# Minibinder design review: bacterial Activator of Hsp90 ATPase 1 family protein

Target sequence: MNGFTIKKSIHIHAKPEAVFDALTRSEDIVKYFPLKRVTSEWNEGSEILLTGENNGNEFRDYGVILNLSRPGRFRYSYWSDNHGTERTPENHLTIDYRLSPEPDGTRLDLEQNNLRSEEMATWMDAIWDALLDSLKAFVEQRT

Starting binder: MFFNFSVDQLKKIIRKLIKKNASREMIVALLDQLIEKGVSVEEADEFLFKIEEDQKNGELTEEKIDEYLEELIKELEQ

The predicted pose of the binder on its target:
């Protein structure tokens, strides 16, 4: 069964290192993404736990860091307890950030794989527009 | 959805979903978050009614979507 994929590309007016650090520092992520906490040892192969809250209910994304190559790549797999699925390998999603230098900053390419339906892909496409705008604003305000 | 979005994020997501003709259920889920943040149920219902009426009549424009969204979140902006 083939999953759906989201691909996004944006330009951030900051060096790749600044963008990468904002994506991989637990205290930074919670300032621009709507999450309560991000916990990880921040090594390839480490677990990564993302905790959020909606309407008084916590949810948790359980993941593993697959690539962590400063400043060019951060990739992880995850499963969320709010997906309504069993926590199995085939039900994990992947988020992949690739960063490339450009004359006035950084090109960020986002790919999210293994979305279960076209409807979920529509949902996540709209969400990523908002989330990437928040990341861009956060990083650019620091530089 | 699953995240507790900011008002600004909710506005952007709702706008995009309406432009993509997403399901009513997706829009309502985000309106529920706005209600939790202080939008009245009556204002949320009015917003949804206006969007759906204009969609039905082929009269929904990007300008109207923006106008209805700004009226919806008016009390939440300082």
């Amino acid at each position: 069964m083939n999953g759906f994929t989201i691909k996004k590309s944006i330009h951030i007016h900051a060096k790749p290192e600044a963008v990468f650090d904002a994506l991989t520092r637990s205290e930074d992520i919670v300032k621009y993404f709507p999450l309560k906490r991000v916990t990880s040892e921040w090594n390839e192969g480490s677990e990564i736990l993302l905790t959020g809250e909606n309407n008084g209910n916590e949810f948790r994304d359980y993941g593993v860091i697959l690539n962590l190559s400063r400043p060019g790549r951060f990739r992880y797999s995850y499963w969320s307890d709010n997906h309504g699925t069993e926590r199995t390998p085939e039900n994990h999603l992947t988020i992949d950030y690739r960063l490339s230098p450009e004359p006035d900053g950084t090109r960020l390419d986002l790919e999210q794989n293994n979305l279960r339906s076209e409807e979920m892909a529509t949902w996540m496409d709209a969400i990523w527009d908002a989330l990437l705008d928040s990341l861009k604003a956060f990083v650019e305000q620091r530089t | 959805m699953f995240f507790n979005f900011s008002v600004d994020q909710l506005k952007k997501i709702i706008r995009k979903l309406i432009k993509k003709n997403a399901s009513r259920e997706m829009i309502v889920a985000l309106l529920d978050q706005l209600i939790e943040k202080g939008v009245s149920v009556e204002e949320a219902d009015e917003f949804l009614f206006k969007i759906e009426e204009d969609q039905k009549n082929g009269e929904l424009t990007e300008e109207k979507i923006d106008e209805y969204l700004e009226e919806l979140i008016k009390e939440l902006e300082q």

All structures here are model-generated, and all binding effects are predicted from them, not measured.

## 1. Lys12→Asp

Binder Lys12, in helix 1, forms a salt bridge with target Asp133. With Lys12→Asp, the modelled interface deteriorates. Asp12 has no steady partner, and binder Gln9 loses its hydrogen bond to target Ser134. Replacing attraction with repulsion is the likely cause. The starting design remains the template, the best design so far.

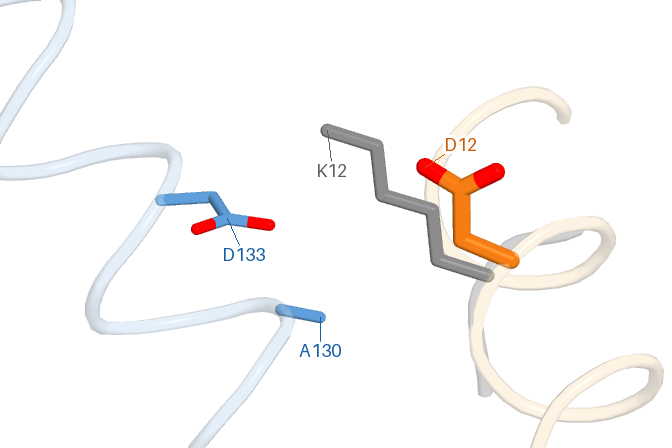
Lys12→Asp near target Ala130 and Asp133, with the old side chain gray, the new orange and target residues blue. Only one of the repeated predictions is pictured each time, with dashes for its possible hydrogen bonds; the text goes by what most predictions agree on, which may be fewer bonds.

## 2. Leu17→Trp, Glu36→His

Leu17 in helix 1 rests against target Trp123 and Ala126, while Glu36 in helix 2 grazes target Asn55. This variant is far less likely to bind, by the model, and cannot be placed reliably. Tryptophan may be too bulky here, but neither mutation is isolated.

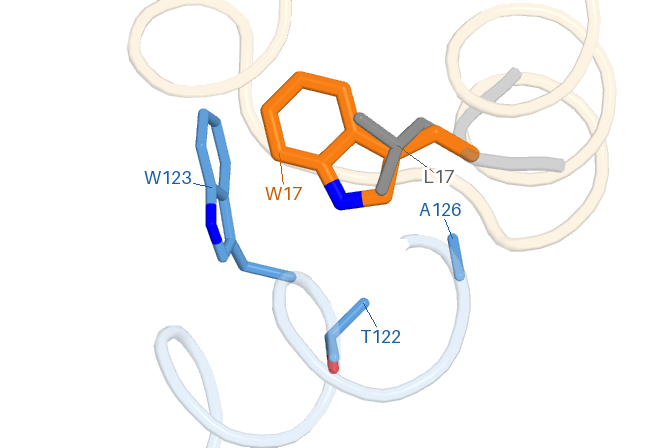
Leu17→Trp beside target Trp123 and Ala126.

## 3. Phe2→Ile, Asn4→Val

In the binder's N-terminal loop, Phe2 touches target Asn82, and Asn4 brushes target Pro34, Glu53 and Asn54. The pair underperforms in silico. Ile2 adds target Phe59 and Val4 settles against Asn54, so the contacts do not explain the decline.

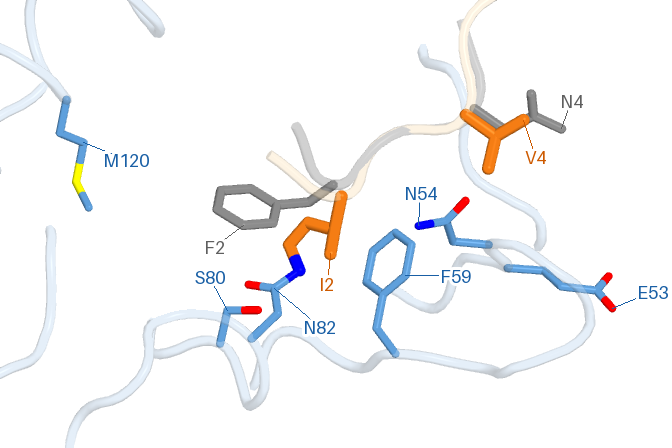
Phe2→Ile and Asn4→Val near target Asn54, Phe59 and Asn82.

## 4. Met26→Ile, Ala29→Tyr

In helix 2, Met26 spans target Glu119, Thr122 and Trp123, and Ala29 just reaches Trp123. The modelled interface deteriorates. Tyr29 hydrogen-bonds to target Asn54, but Ile26 keeps only Trp123, and binder Lys16 loses its salt bridge to target Asp125. These losses may outweigh the gain.

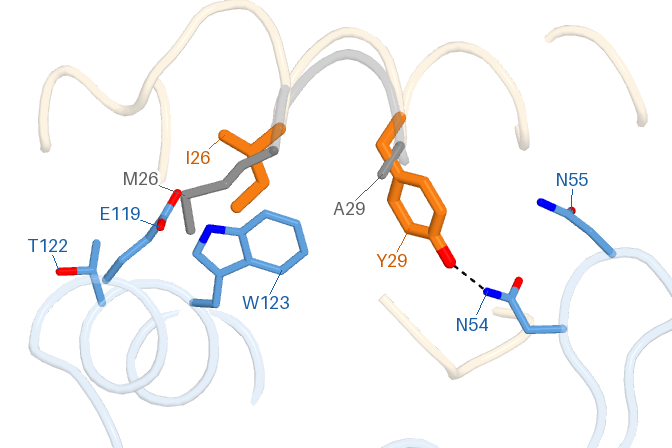
Met26→Ile and Ala29→Tyr with target Asn54, Glu119, Thr122 and Trp123.

## 5. Phe5→Ser, Leu30→Arg, Glu36→Gly

Loop residue Phe5 lies on target Pro34 and Ile127. In helix 2, Leu30 meets target Trp123 and Glu36 skims Asn55. The variant underperforms severely in silico, with no dependable binding mode. Turning hydrophobic contact residues polar is a plausible cause, though glycine could also loosen the helix.

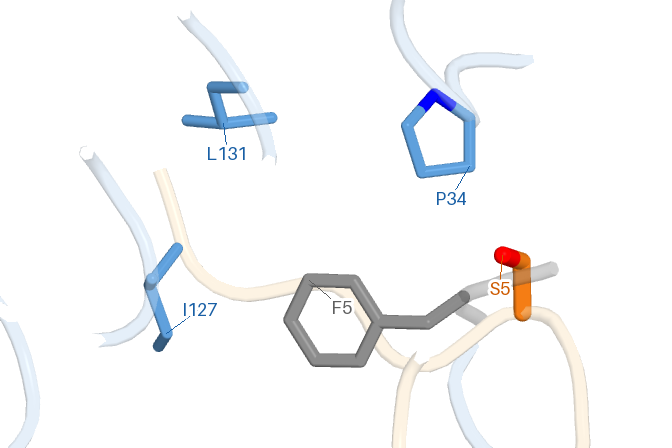
Phe5→Ser beside target Pro34, Ile127 and Leu131.

## 6. Phe5→Tyr

This mutation adds a hydroxyl to the ring lying on target Pro34 and Ile127. The modelled interface improves, and Tyr5 enters the template. The ring keeps both partners, while binder Met1 loses a backbone hydrogen bond to target Asn54. The gain belongs to tyrosine, but the contacts do not show why.

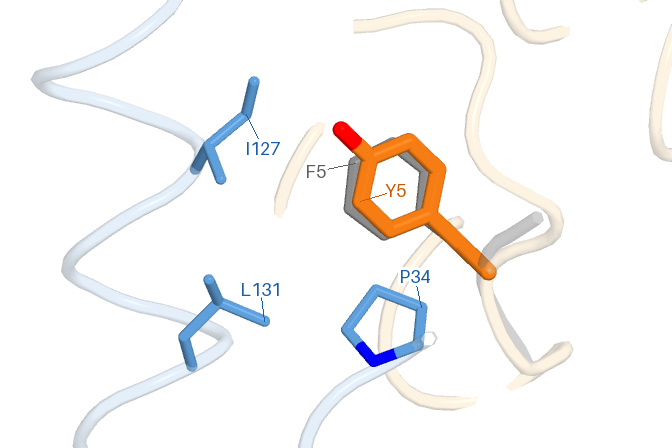
Phe5→Tyr beside target Pro34, Ile127 and Leu131.

## 7. Tyr5→Thr, Gln9→Lys, Ala29→Gln

Tyr5 covers target Pro34 and Ile127, Gln9 in helix 1 hydrogen-bonds to target Ser134 and the Tyr32 backbone, and Ala29 touches target Trp123. By the model, binding becomes far less likely, and the binder's placement is uncertain. Losing the ring may matter, as in variant 5, but both variants carry other changes.

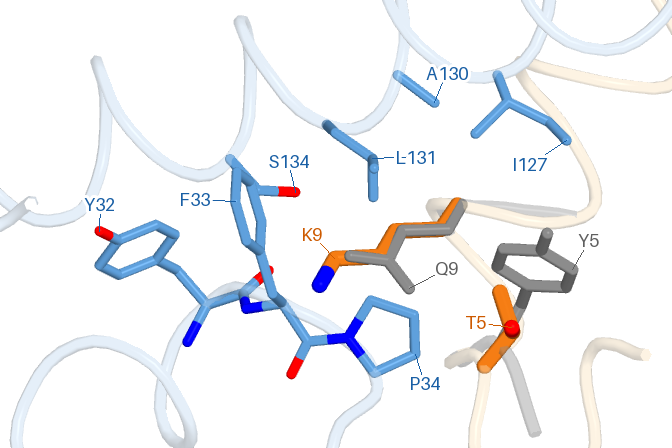
Gln9→Lys and Tyr5→Thr, overlaid on the template's pose, near target Tyr32, Pro34, Ile127 and Ser134.

## 8. Phe2→Asn, Gln9→Met, Met26→Phe

Phe2 makes a backbone hydrogen bond to target Asn54, Gln9 bonds to target Tyr32 and Ser134, and Met26 contacts target Thr122 and Trp123. The modelled interface deteriorates sharply. Asn2 hydrogen-bonds to target Asn82, Met9 meets target Pro34 and Leu131, and Phe26 trades Thr122 for Glu119. This variant alone cannot show which exchange is costly.

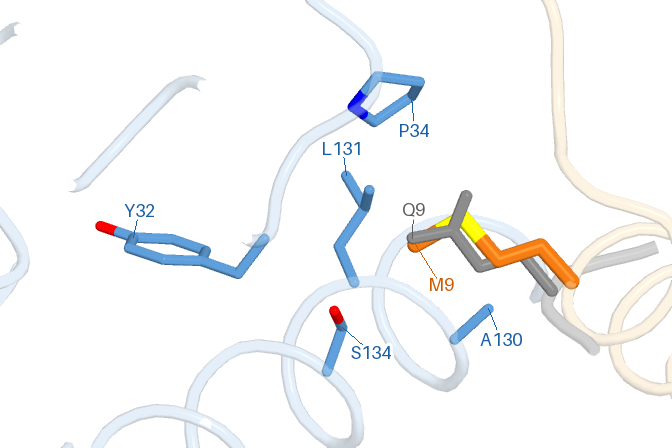
Gln9→Met among target Tyr32, Pro34, Leu131 and Ser134.

## 9. Met1→Trp, Lys12→Arg

Met1 sits against target Met120 and Trp123, while Lys12 touches target Ala130 and pairs with Asp133. In silico, the variant underperforms by a wide margin. Arg12 preserves the salt bridge, whereas Trp1 leaves Trp123 and adds target His83, Leu115 and Met124. The bulky, relocated terminus seems the likelier cause, though this is unproven.

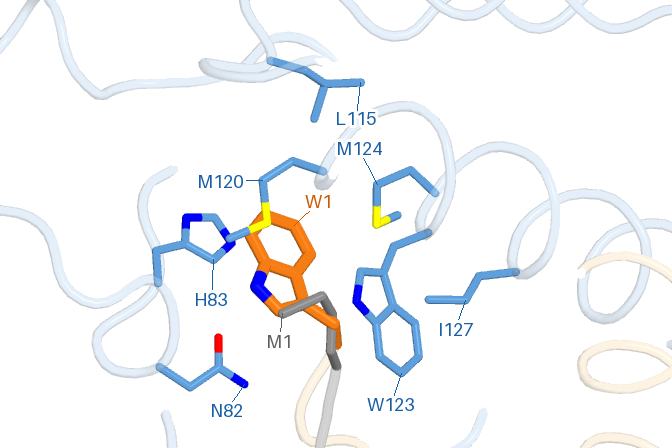
Met1→Trp among target His83, Leu115, Met120, Trp123 and Met124.

## 10. Met26→Phe

Met26, against target Thr122 and Trp123, now changes alone. The variant is much less likely to bind, by the model. Phe26 again exchanges Thr122 for Glu119, and a rigid ring may fit this template less well than flexible methionine. This mutation could account for variant 8.

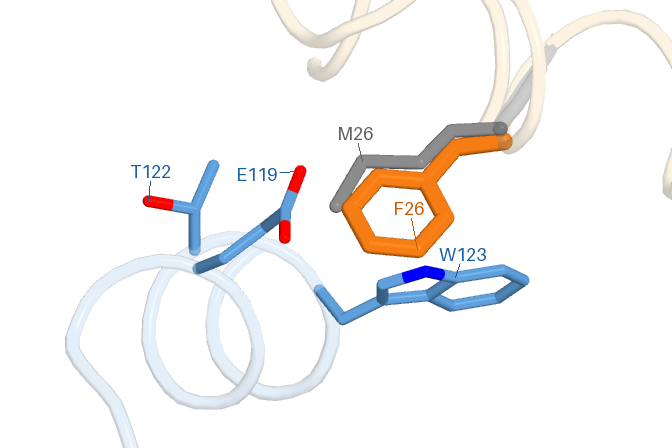
Met26→Phe beside target Glu119, Thr122 and Trp123.

## 11. Glu36→Gln

Glu36 hydrogen-bonds to target Asn55. With glutamine, the modelled interface is essentially unchanged, and the template keeps Glu36. Gln36 only brushes target Asn54 and Asn55, suggesting that the hydrogen bond contributes little.

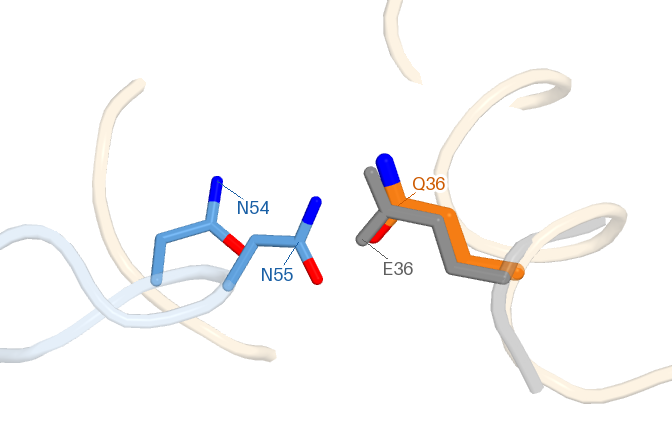
Glu36→Gln near target Asn54 and Asn55.

## 12. Phe2→Asn, Phe3→Trp

Phe2 has its backbone bond to target Asn54, and Phe3 lies against target Pro34 and Leu35. The pair outperforms in silico and is carried forward. Trp3 keeps those partners, adds target Phe33, Phe59 and Leu131, and hydrogen-bonds to target Asp61. Asn2 retains the backbone bond and touches target Asn82. An indole plausibly suits this site by offering broad hydrophobic surface and an NH for the carboxylate, although its effect is not isolated.

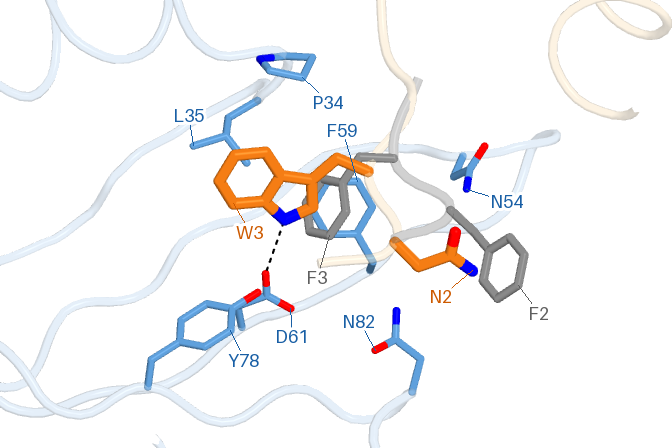
Phe3→Trp and Phe2→Asn with target Pro34, Leu35, Asn54, Phe59 and Asp61.

## 13. Asn2→Phe, Asp8→Ser

Asn2 contacts target Asn54 and Asn82, while Asp8 in helix 1 has no steady partner. The modelled interface deteriorates. Phe2 adds target Phe59, but binder Met1 loses target Met124 and Trp128, and binder Leu17 loses target Trp123. The ring may disturb nearby packing, or Ser8 may act indirectly.

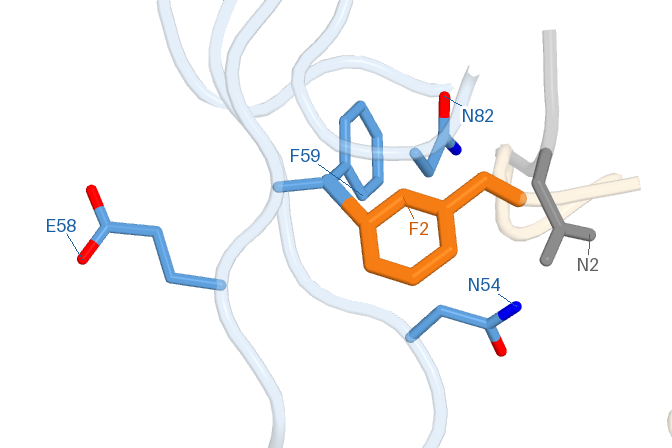
Asn2→Phe near target Asn54, Phe59 and Asn82.

## 14. Asn2→Thr, Gln9→Met, Glu36→Gln

Asn2 meets target Asn54 and Asn82, Gln9 touches target Ala130 and hydrogen-bonds to Ser134, and Glu36 rests on target Asn55. This variant is more likely to bind, by the model, and becomes the template. Thr2 keeps the backbone bond and Gln36 stays on Asn55. Met9 gives up the hydrogen bond to nestle among target Pro34, Ala130 and Leu131. That nonpolar patch may suit methionine, but the credit cannot be divided.

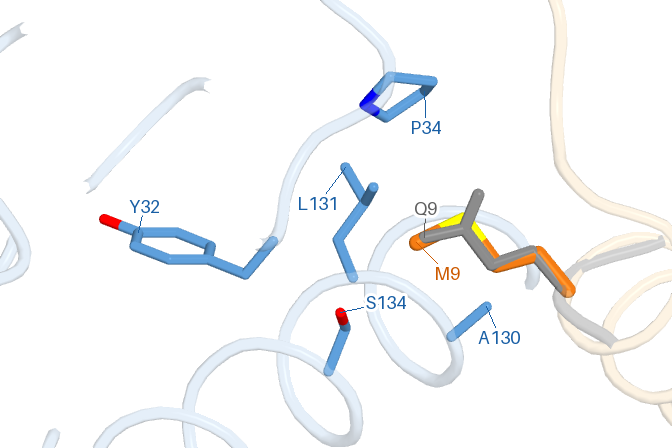
Gln9→Met among target Pro34, Ala130, Leu131 and Ser134.

## 15. Thr2→His, Tyr5→Trp, Ile13→Leu

Thr2 bonds to target Asn54, Tyr5 covers target Pro34 and Ile127, and Ile13 in helix 1 contacts target Ala126, Ile127 and Ala130. The modelled interface deteriorates greatly. His2 gains a hydrogen bond to target Asp61, Trp5 reaches target Leu131, and Leu13 keeps the same partners. However, binder Met9 loses Pro34 and Leu131, and binder Lys12 loses its salt bridge. Trp5 may be crowding Met9 out.

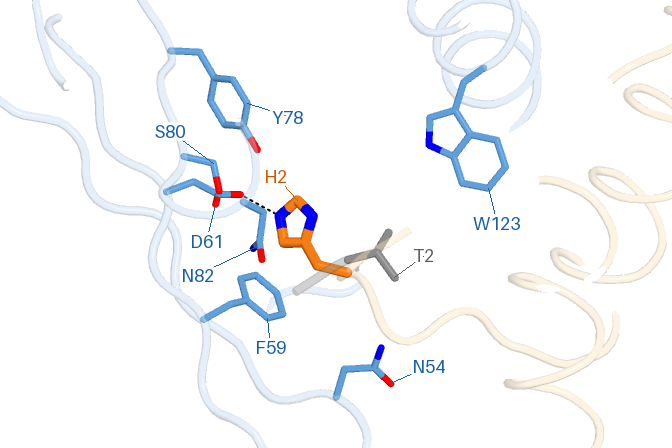
Thr2→His near target Asn54, Phe59, Asp61 and Asn82.

## 16. Ala29→Glu

Ala29 touches target Trp123. The variant performs about the same in silico and is not adopted. Glu29 only grazes that ring, suggesting an edge position with room for a charge.

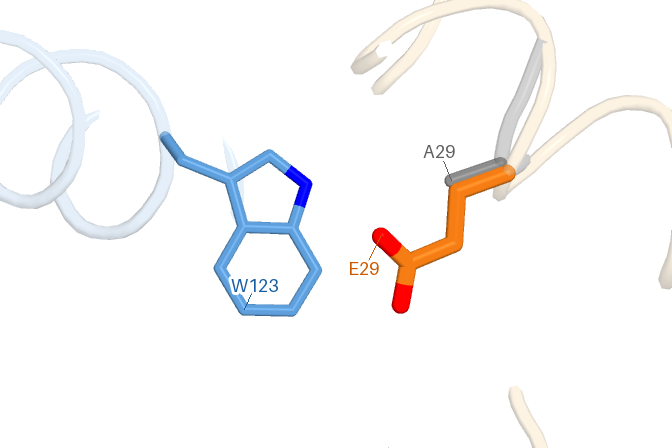
Ala29→Glu beside target Trp123.

## 17. Tyr5→Arg, Lys12→His, Lys16→Val

Tyr5 lies on target Pro34 and Ile127, and Lys12 pairs with target Asp133. Lys16, also in helix 1, pairs with target Asp129, touches target Ala126 and sits near target Lys8. The model finds this variant far less likely to bind and gives it no reliable orientation. Removing an aromatic contact together with both lysines probably costs too much.

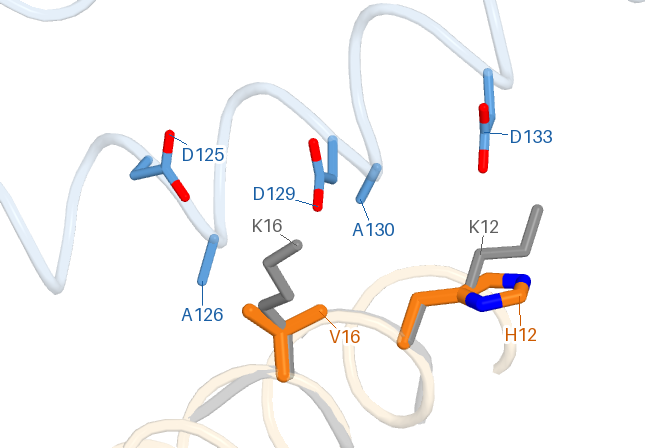
Lys16→Val and Lys12→His facing target Asp125, Asp129 and Asp133.

## 18. Thr2→Phe, Lys12→Asp, Arg24→Gly

Thr2 bonds to target Asn54, Lys12 pairs with target Asp133, and Arg24 in helix 2 makes no lasting target contact. The variant underperforms heavily in silico. Phe2 adds target Asn82 and Trp123, but neither Asp12 nor Gly24 engages the target. The charge reversal probably hurts, as in variant 1, and the other mutations may compound it.

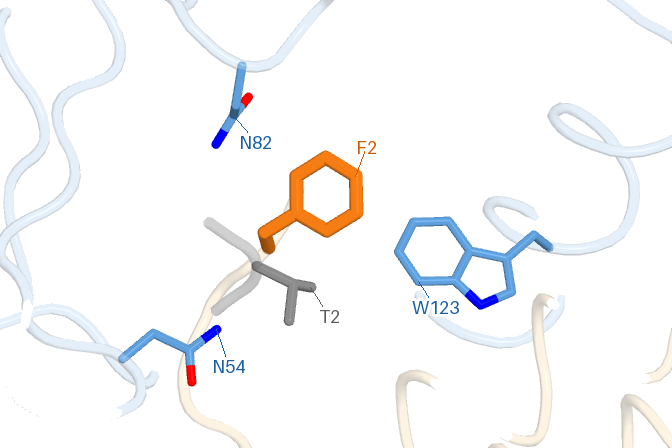
Thr2→Phe near target Asn54, Asn82 and Trp123.

## 19. Met26→Phe, Ala29→Glu

Met26 now contacts target Glu119 and Trp123, and Ala29 also meets Trp123. The modelled interface holds roughly level, so the template stands. Both replacements keep these partners. Unlike in variant 10, position 26 has no contact with target Thr122 to lose, which may explain the tolerance, though Glu29 could also compensate.

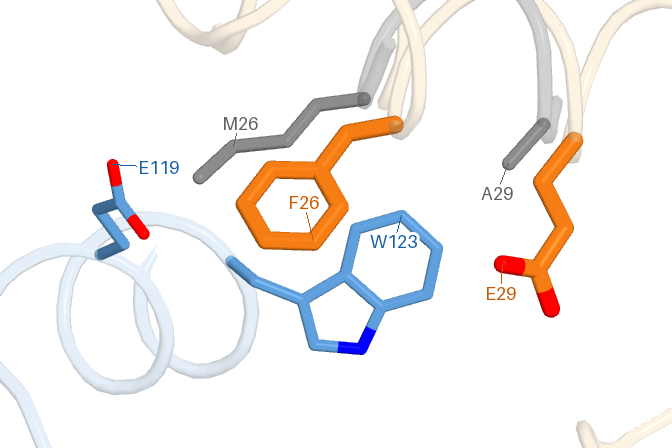
Met26→Phe and Ala29→Glu beside target Glu119 and Trp123.

## What the predictions favor

Variant 14 is the best design overall, carrying Phe2→Thr, Phe3→Trp, Phe5→Tyr, Gln9→Met and Glu36→Gln. It far outperforms the starting design in silico, and its interface is confidently predicted.

Final binder: MTWNYSVDMLKKIIRKLIKKNASREMIVALLDQLIQKGVSVEEADEFLFKIEEDQKNGELTEEKIDEYLEELIKELEQ

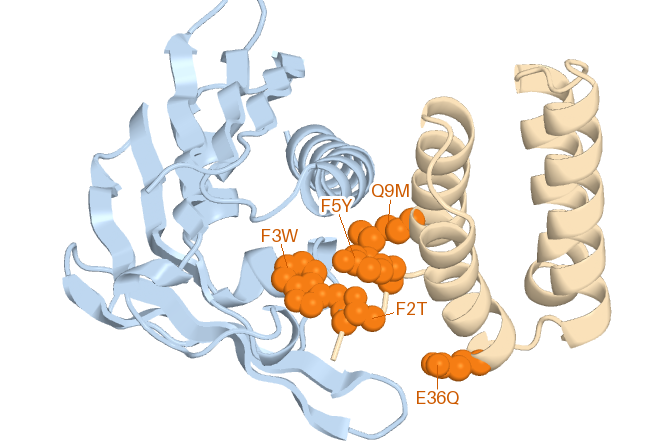
The final complex, with the target pale blue, the binder pale orange and mutated side chains as orange spheres.

The predictions favor an aromatic loop around target Pro34: tryptophan at binder position 3, reaching target Phe59 and Asp61, and tyrosine at position 5. Nonpolar Met9, Ile13, Leu17, Met26 and Leu30 extend this surface along the target helix from Trp123 to Leu131. Alongside them, binder Lys12, Lys16 and Lys20 pair with target Asp133, Asp129 and Asp125, although only Lys12 is tested alone.

Small polar residues at position 2 accompany improvements, position 29 tolerates glutamate, and position 36 accepts glutamate or glutamine. The predictions argue against aspartate at 12 and, depending on the template, phenylalanine at 26. On the less direct evidence of combined mutations, they also discourage losing the ring at 5 or placing tryptophan at 1, 5 or 17.